# Substitutions in a minibinder against Curvibacter acyl carrier protein

A phenylalanine, set on a helix among aliphatic and acidic side chains, was the most distinctive residue of the site on the target, acyl carrier protein from Curvibacter. All structures and outcomes were computed, with a predicted interface rather than an assay deciding each comparison.

Target sequence: MNIEHQVQQILIDKFHVDRALIQPGATLQDLGLDSLSLMEFVFALEDAFTVRIPEERVESARERLTLEELCSIIREHVGQHSAA

Starting minibinder, 87 residues: PPPLENLPPMTRAIIRLGRRAYPIFGLGEELRPEFEAWERFARSGRATGDEQLEALRRVFARKLSPELAAEVIAYLRRQAARIVAQQ

That phenylalanine, F43, formed a nonpolar surface with target L36, M39, V42 and V58, bordered by the acids E40, E46, D47 and E55. The binder met it mainly through helices 1 and 4. Each design was made from, and compared with, the best so far, called the incumbent. Substituted residues always belong to the binder, and their contact partners to the target.

Design 1. L17→F changed a helix 1 leucine lying against F43, and G26→A a loop glycine grazing R62. Predicted binding was far weaker. The binder could not be placed reliably, leaving the cause unresolved.

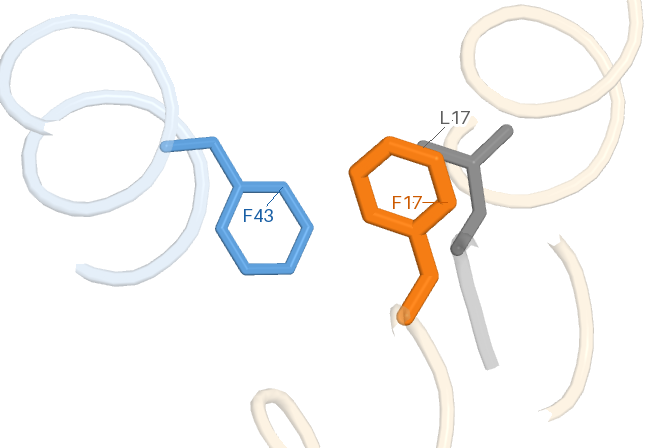
L17→F beside target F43, with the old side chain gray, the new one orange and the target blue. Dashes in these pictures mark polar contacts in a single prediction; the discussion ignores those that don't recur across predictions.

Design 2. R20→F replaced a helix 1 arginine that hydrogen-bonded to the F43 backbone and formed salt bridges with E46 and D47. Y75→F altered a helix 4 ring covering M39, E40 and F43. Computed binding fell sharply. In a shifted pose, F75 kept those neighbors and F20 met F43, I53, E55 and V58. Losing the salt bridges without adequate compensation probably hurt.

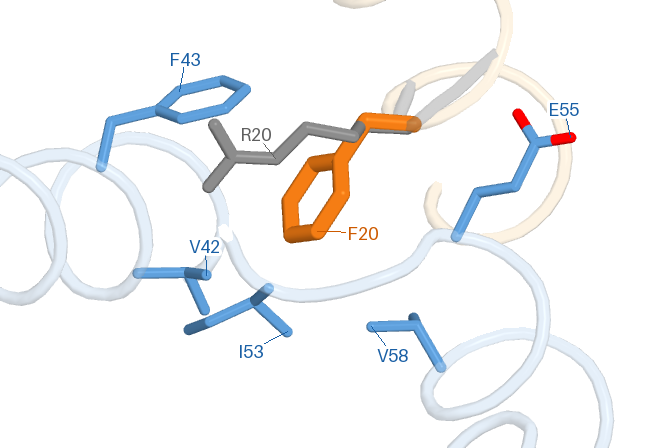
R20→F near target F43, I53, E55 and V58, with the old binder overlaid on the new pose.

Design 3. R20→F, removing the same salt bridges, was combined with R19→E, at a position without a steady partner, and L76→Y, at an F43 contact. By the model, this design was much less likely to bind. No dependable pose emerged, but the loss of positive charge may have suited the acidic site poorly.

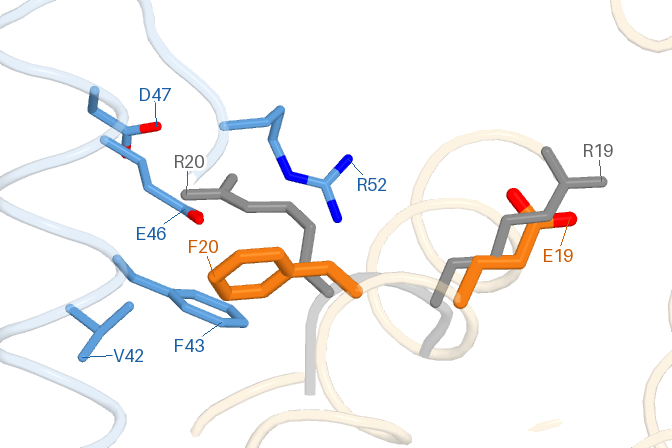
R20→F and R19→E, overlaid on the earlier pose near target F43, E46 and D47.

Design 4. R20→H, A21→Y, P23→Y and L68→V changed the salt-bridging arginine, an alanine grazing M39 and F43, a proline against E55 and a leucine against S35. The modelled interaction became far weaker. The placement was too uncertain to implicate any one substitution.

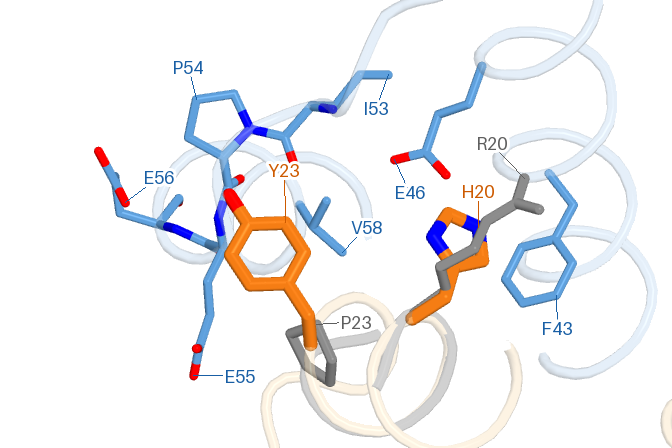
R20→H and P23→Y, overlaid on the earlier pose near target F43, E46 and E55.

Design 5. F25→I and L68→A shrank side chains resting on S35, with F25 also reaching M39. Computed binding dropped steeply. I25 only brushed S35 and R62, A68 had no stable partner, and binder R20 lost its bonds to D47 and the F43 backbone. The smaller residues probably left this edge underfilled.

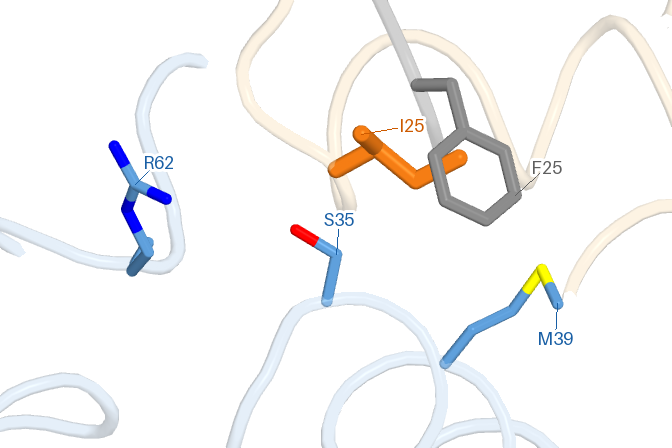
F25→I near target S35, M39 and R62.

Design 6. I24→L changed a residue seated among M39, V42, F43 and V58, while R16→Y and E34→D changed positions without steady contacts. Predicted binding was stronger, and this design became the incumbent. L24 kept the same partners, Y16 lightly touched D47 and R52, and D34 remained unengaged. These contacts did not clearly explain the gain.

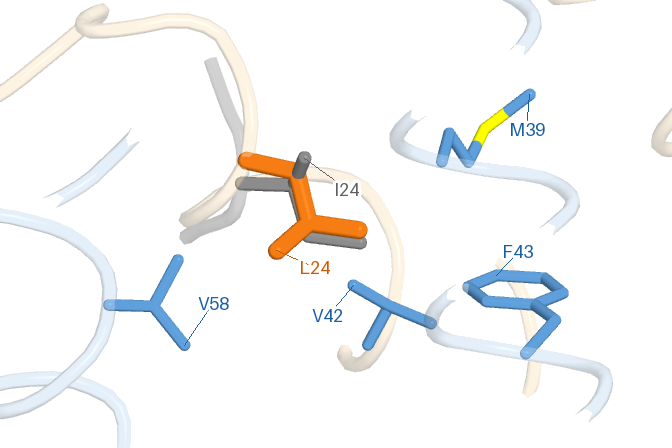
I24→L among target M39, V42, F43 and V58.

Design 7. A21→G, F25→I, Y75→F and L76→R all altered residues touching M39, F43 or both, the alanine only faintly. The model rated binding much less likely and gave no reliable pose. Trimming nonpolar side chains while adding charge beside F43 may have disrupted the packing.

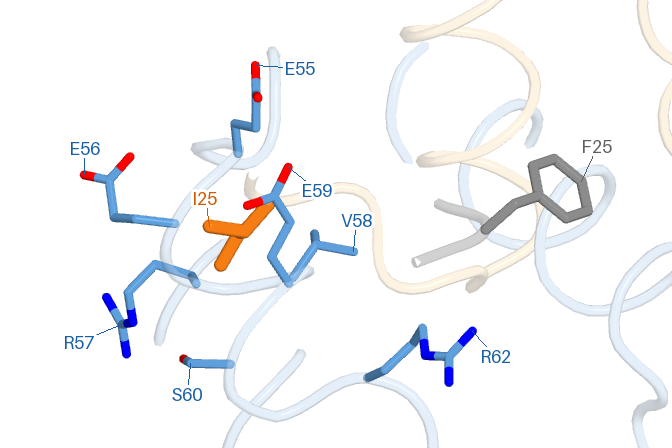
F25→I, overlaid on the earlier pose near target V58, E59 and R62.

Design 8. R20→K and R32→F replaced the arginines paired with E46 and D47 and with E55, respectively. E71→A changed an L36 contact, and R82→Y a marginal D47 contact. The modelled interaction weakened greatly. Y82 hydrogen-bonded to D47, but K20 retained only the E46 salt bridge, F32 disengaged and A71 scarcely reached L36. Lost charge pairing, and the withdrawal of binder L24 from V42 and F43, plausibly contributed.

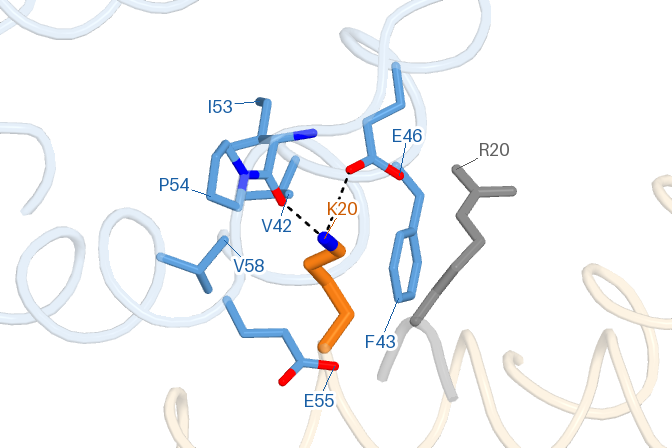
R20→K near target F43, E46, I53 and V58.

Design 9. L17→Y, R20→K and Y75→M changed residues surrounding F43, and R82→I one grazing D47. Computed binding went down. Y17, K20 and M75 all still met F43, but neither K20 nor I82 engaged D47, and binder L24 again left V42 and F43. These losses may have outweighed the new contacts of binder Y16 with E46 and R52.

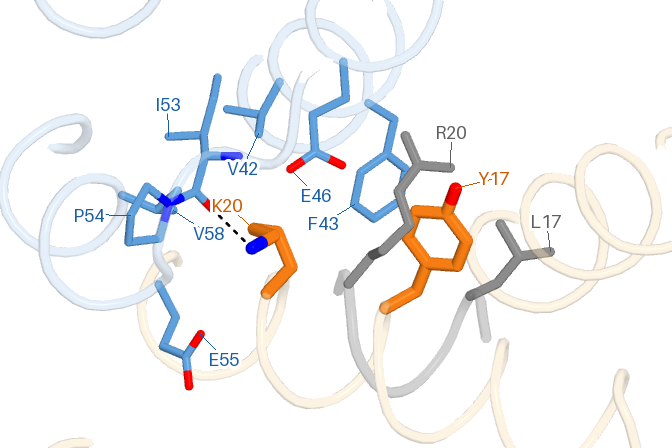
R20→K and L17→Y near target V42, F43 and E46.

Design 10. R20→L removed the arginine bridging E46 and D47, and P23→R replaced a proline against E55 and E59. L24→I restored isoleucine on the nonpolar patch, and Y75→R replaced the ring over M39, E40 and F43. The modelled interaction grew stronger, and all four substitutions were carried forward. In a shifted pose, R23 paired with E59 and R75 with E40. L20 lay against E55 and V58, I24 moved to S35, L38 and M39, and binder Y16 hydrogen-bonded to E46. Engaging acids on both flanks probably compensated for losing R20, although no substitution was tested alone.

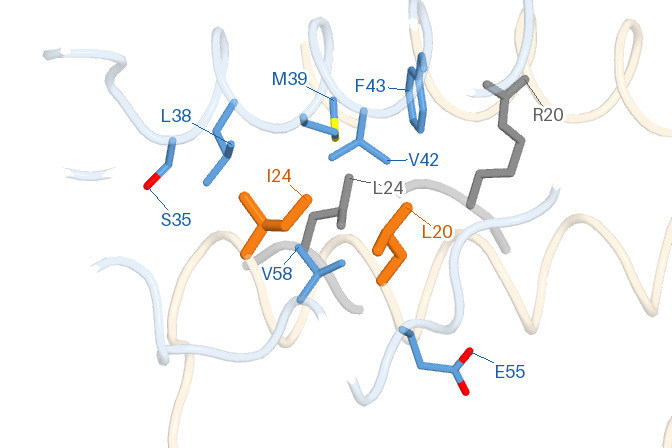
L24→I and R20→L near target S35, L38, M39, E55 and V58.

Design 11. Y16→S removed a ring that lay against R52 and hydrogen-bonded to E46 and the I53 backbone. R19→Y replaced an arginine now paired with E55. Predicted binding was weaker. S16 only hydrogen-bonded to R52, and Y19 touched E55 without a salt bridge, so either loss could have been responsible.

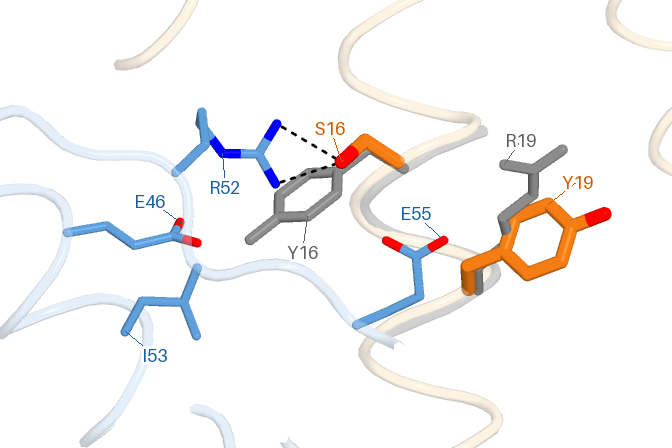
Y16→S and R19→Y near target E46, R52, I53 and E55.

Design 12. Y16→N changed the same tyrosine, L20→V shortened the contact with E55 and V58, and L68→W enlarged a residue grazing L36. Binding became far less likely, by the model. V20 kept its partners and W68 rested on L36, but N16 bonded only to R52 and binder R19 lost its E55 salt bridge. Helix 1 was probably anchored less well.

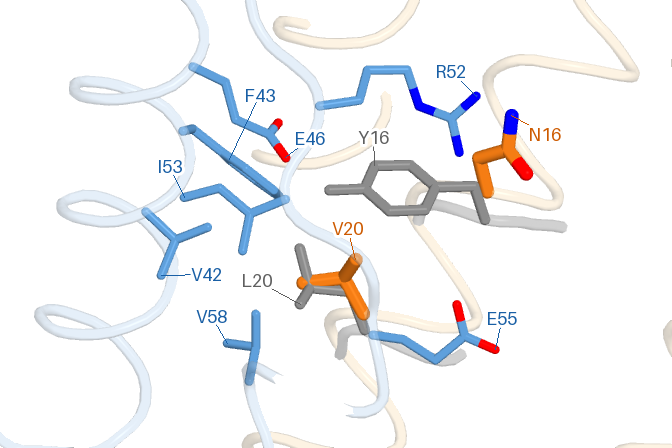
L20→V and Y16→N near target E46, R52, E55 and V58.

Design 13. E5→P and N6→E changed loop residues without steady contacts, and Y16→M replaced the tyrosine bonded to E46 and I53. Q79→R replaced a helix 4 glutamine that touched F43 and hydrogen-bonded to E46 and D47. Computed binding was essentially unchanged, and the incumbent stayed. R79 formed salt bridges with both acids, whereas M16 touched only R52, suggesting that a gain and a loss had cancelled.

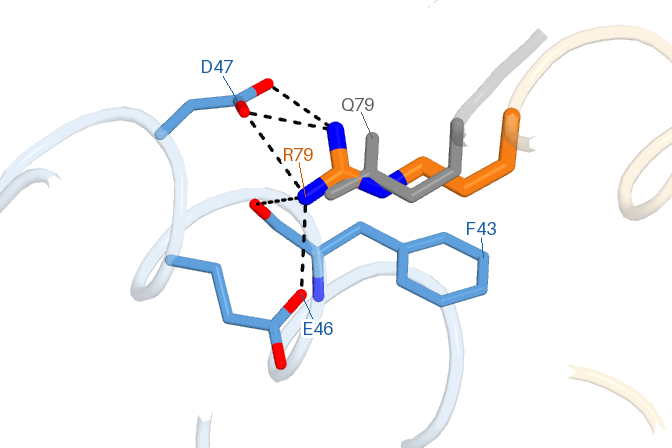
Q79→R beside target F43, E46 and D47.

Design 14. Q79→R replaced that glutamine again, this time with L76→I at a contact with M39 and F43. Computed binding went up, making this design the incumbent. I76 had no steady partner, but R79 lay against F43, hydrogen-bonded to its backbone and paired with E46 and D47, much as R20 originally had. Charge pairing with Y16 retained was the likely benefit, though a contribution from I76 could not be excluded.

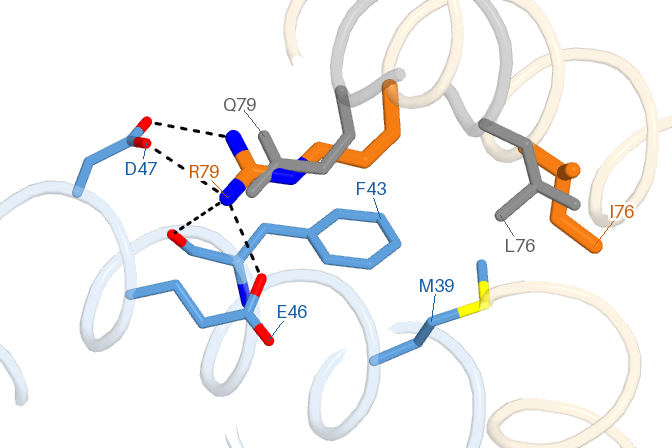
Q79→R and L76→I near target M39, F43, E46 and D47.

Design 15. I24→F enlarged the residue against S35, L38 and M39, while L68→V and E71→K changed L36 contacts. Predicted binding was much weaker. F24 met L38, M39, V42 and V58, but V68 disengaged and K71 only skimmed L36. Uncovering L36, or fitting a bulky ring at position 24, may have been costly.

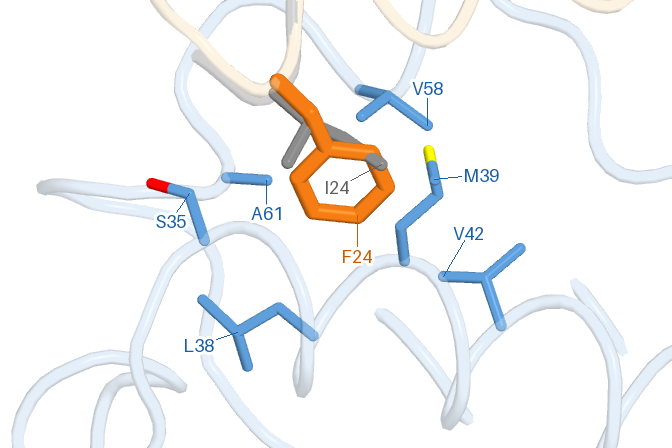
I24→F among target L38, M39, V42 and V58.

Design 16. L20→T changed the leucine against E55 and V58, F25→Y the ring against S35 and L36, and L68→M another L36 contact. The modelled interaction weakened sharply. Y25 hydrogen-bonded to the L36 backbone, but T20 hardly reached its partners and M68 had none. Binder R19 and R23 also lost bonds to E55, suggesting a looser fit along helix 1.

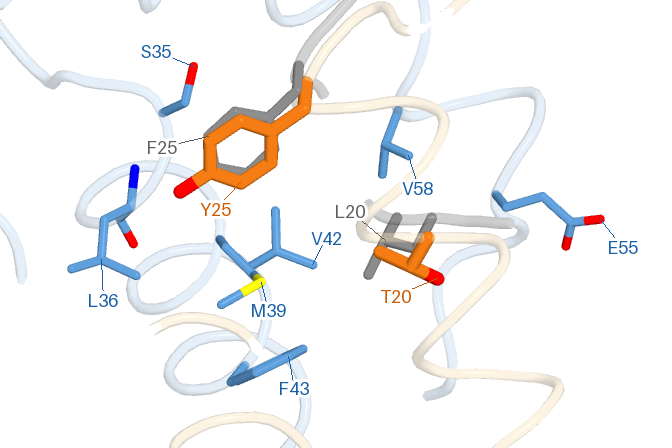
F25→Y and L20→T near target S35, L36, E55 and V58.

Design 17. L17→F, L20→R and E71→D changed contacts with F43, with E55 and V58, and with L36, respectively. R79→Y replaced the arginine bridging E46 and D47. Computed binding fell a long way. F17 and D71 kept their partners and R20 paired with E46, while Y79 merely rested on E40 and F43. Restoring R20 apparently could not make up for the lost R79 bonds.

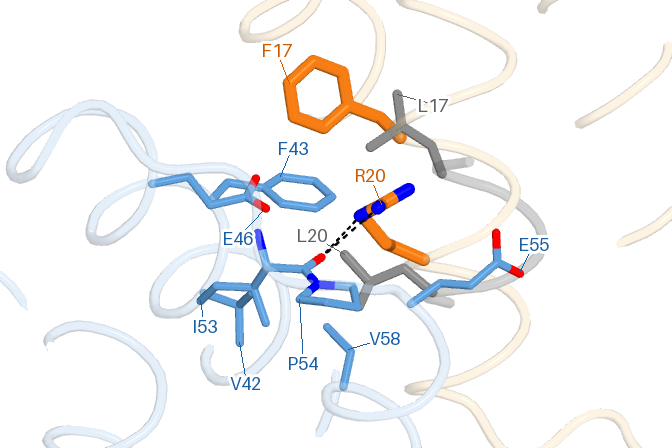
L20→R and L17→F near target F43, E46, I53 and E55.

Design 18. Y16→S and R79→Y replaced residues bonded to E46, I24→E put an acid at the contact with S35, L38 and M39, and Q87→E changed the unengaged terminus. By the model, binding was far less likely. No trustworthy pose resulted, though an acid on a nonpolar patch of an acidic target was a plausible liability.

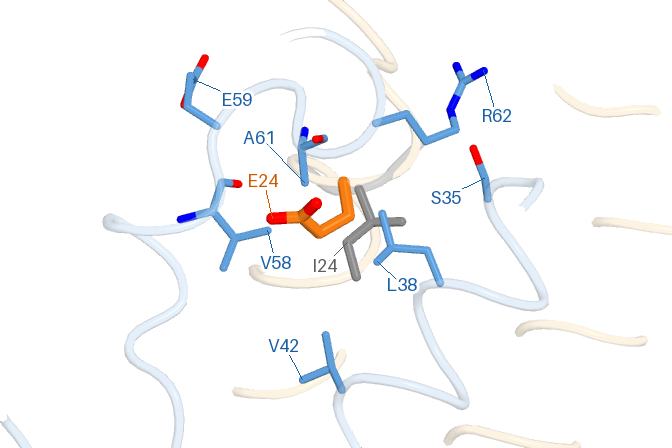
I24→E, overlaid on the earlier pose near target S35, L38, V42 and V58.

Design 19. R12→W changed a residue without a steady partner, L17→F an F43 contact and E71→Q an L36 contact. Predicted binding weakened. W12 brushed R52, and F17 and Q71 kept their neighbors. The cost may have been indirect, since binder R19 lost its E55 salt bridge and binder Q86 its hydrogen bond to D47.

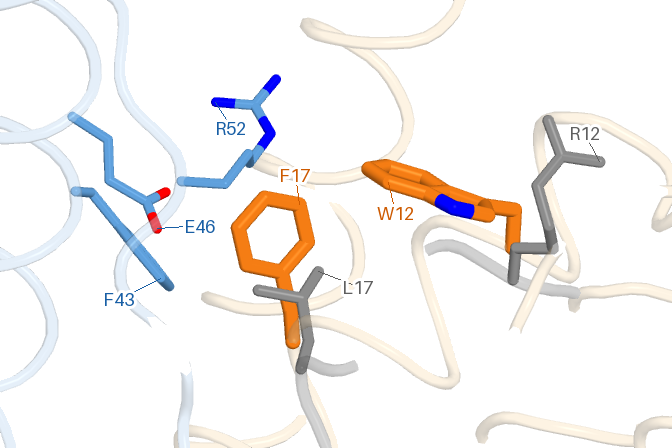
L17→F and R12→W near target F43, E46 and R52.

Design 14 was the best overall, with a confidently modelled interface and far stronger predicted binding than the start. It carried R16→Y, R20→L, P23→R, E34→D, Y75→R, L76→I and Q79→R.

Final sequence: PPPLENLPPMTRAIIYLGRLAYRIFGLGEELRPDFEAWERFARSGRATGDEQLEALRRVFARKLSPELAAEVIARIRRRAARIVAQQ

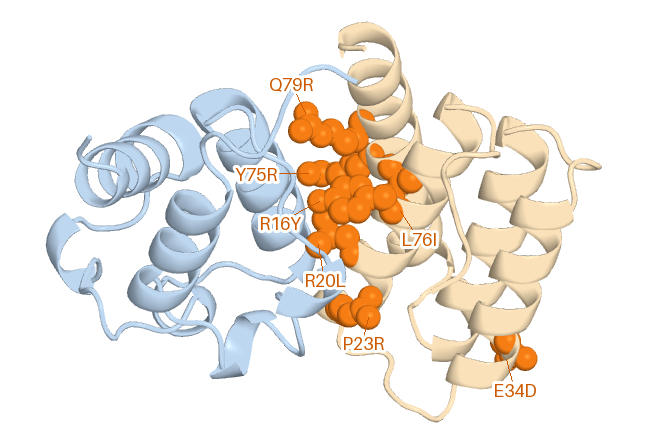
The final complex, with the target pale blue, the binder pale orange and side chains differing from the start as orange spheres.

The predictions favored a binder with a closely fitted nonpolar center and arginines reaching the target's acidic border. In the center, binder L17 met F43, L20 met V58, I24 met L38 and M39, V72 met M39, and F25, L68 and E71 covered L36. At the border, binder R19 paired with E55, R23 with E59, R75 with E40, R79 with E46 and D47, and R82 with D47. Arginine probably suited this surface because its long chain can lie across neighboring residues while its tip reaches an acid. Tyrosine was favored at position 16, where it bonded to both E46 and the I53 backbone.

The predictions disfavored designs with small polar residues at binder position 16, aromatic rings at 17, 20 or 79, valine or threonine at 20, phenylalanine or glutamate at 24, or any tested replacement of F25, L68 or E71. Because substitutions always came in groups, these preferences were inferred from combinations rather than established one position at a time.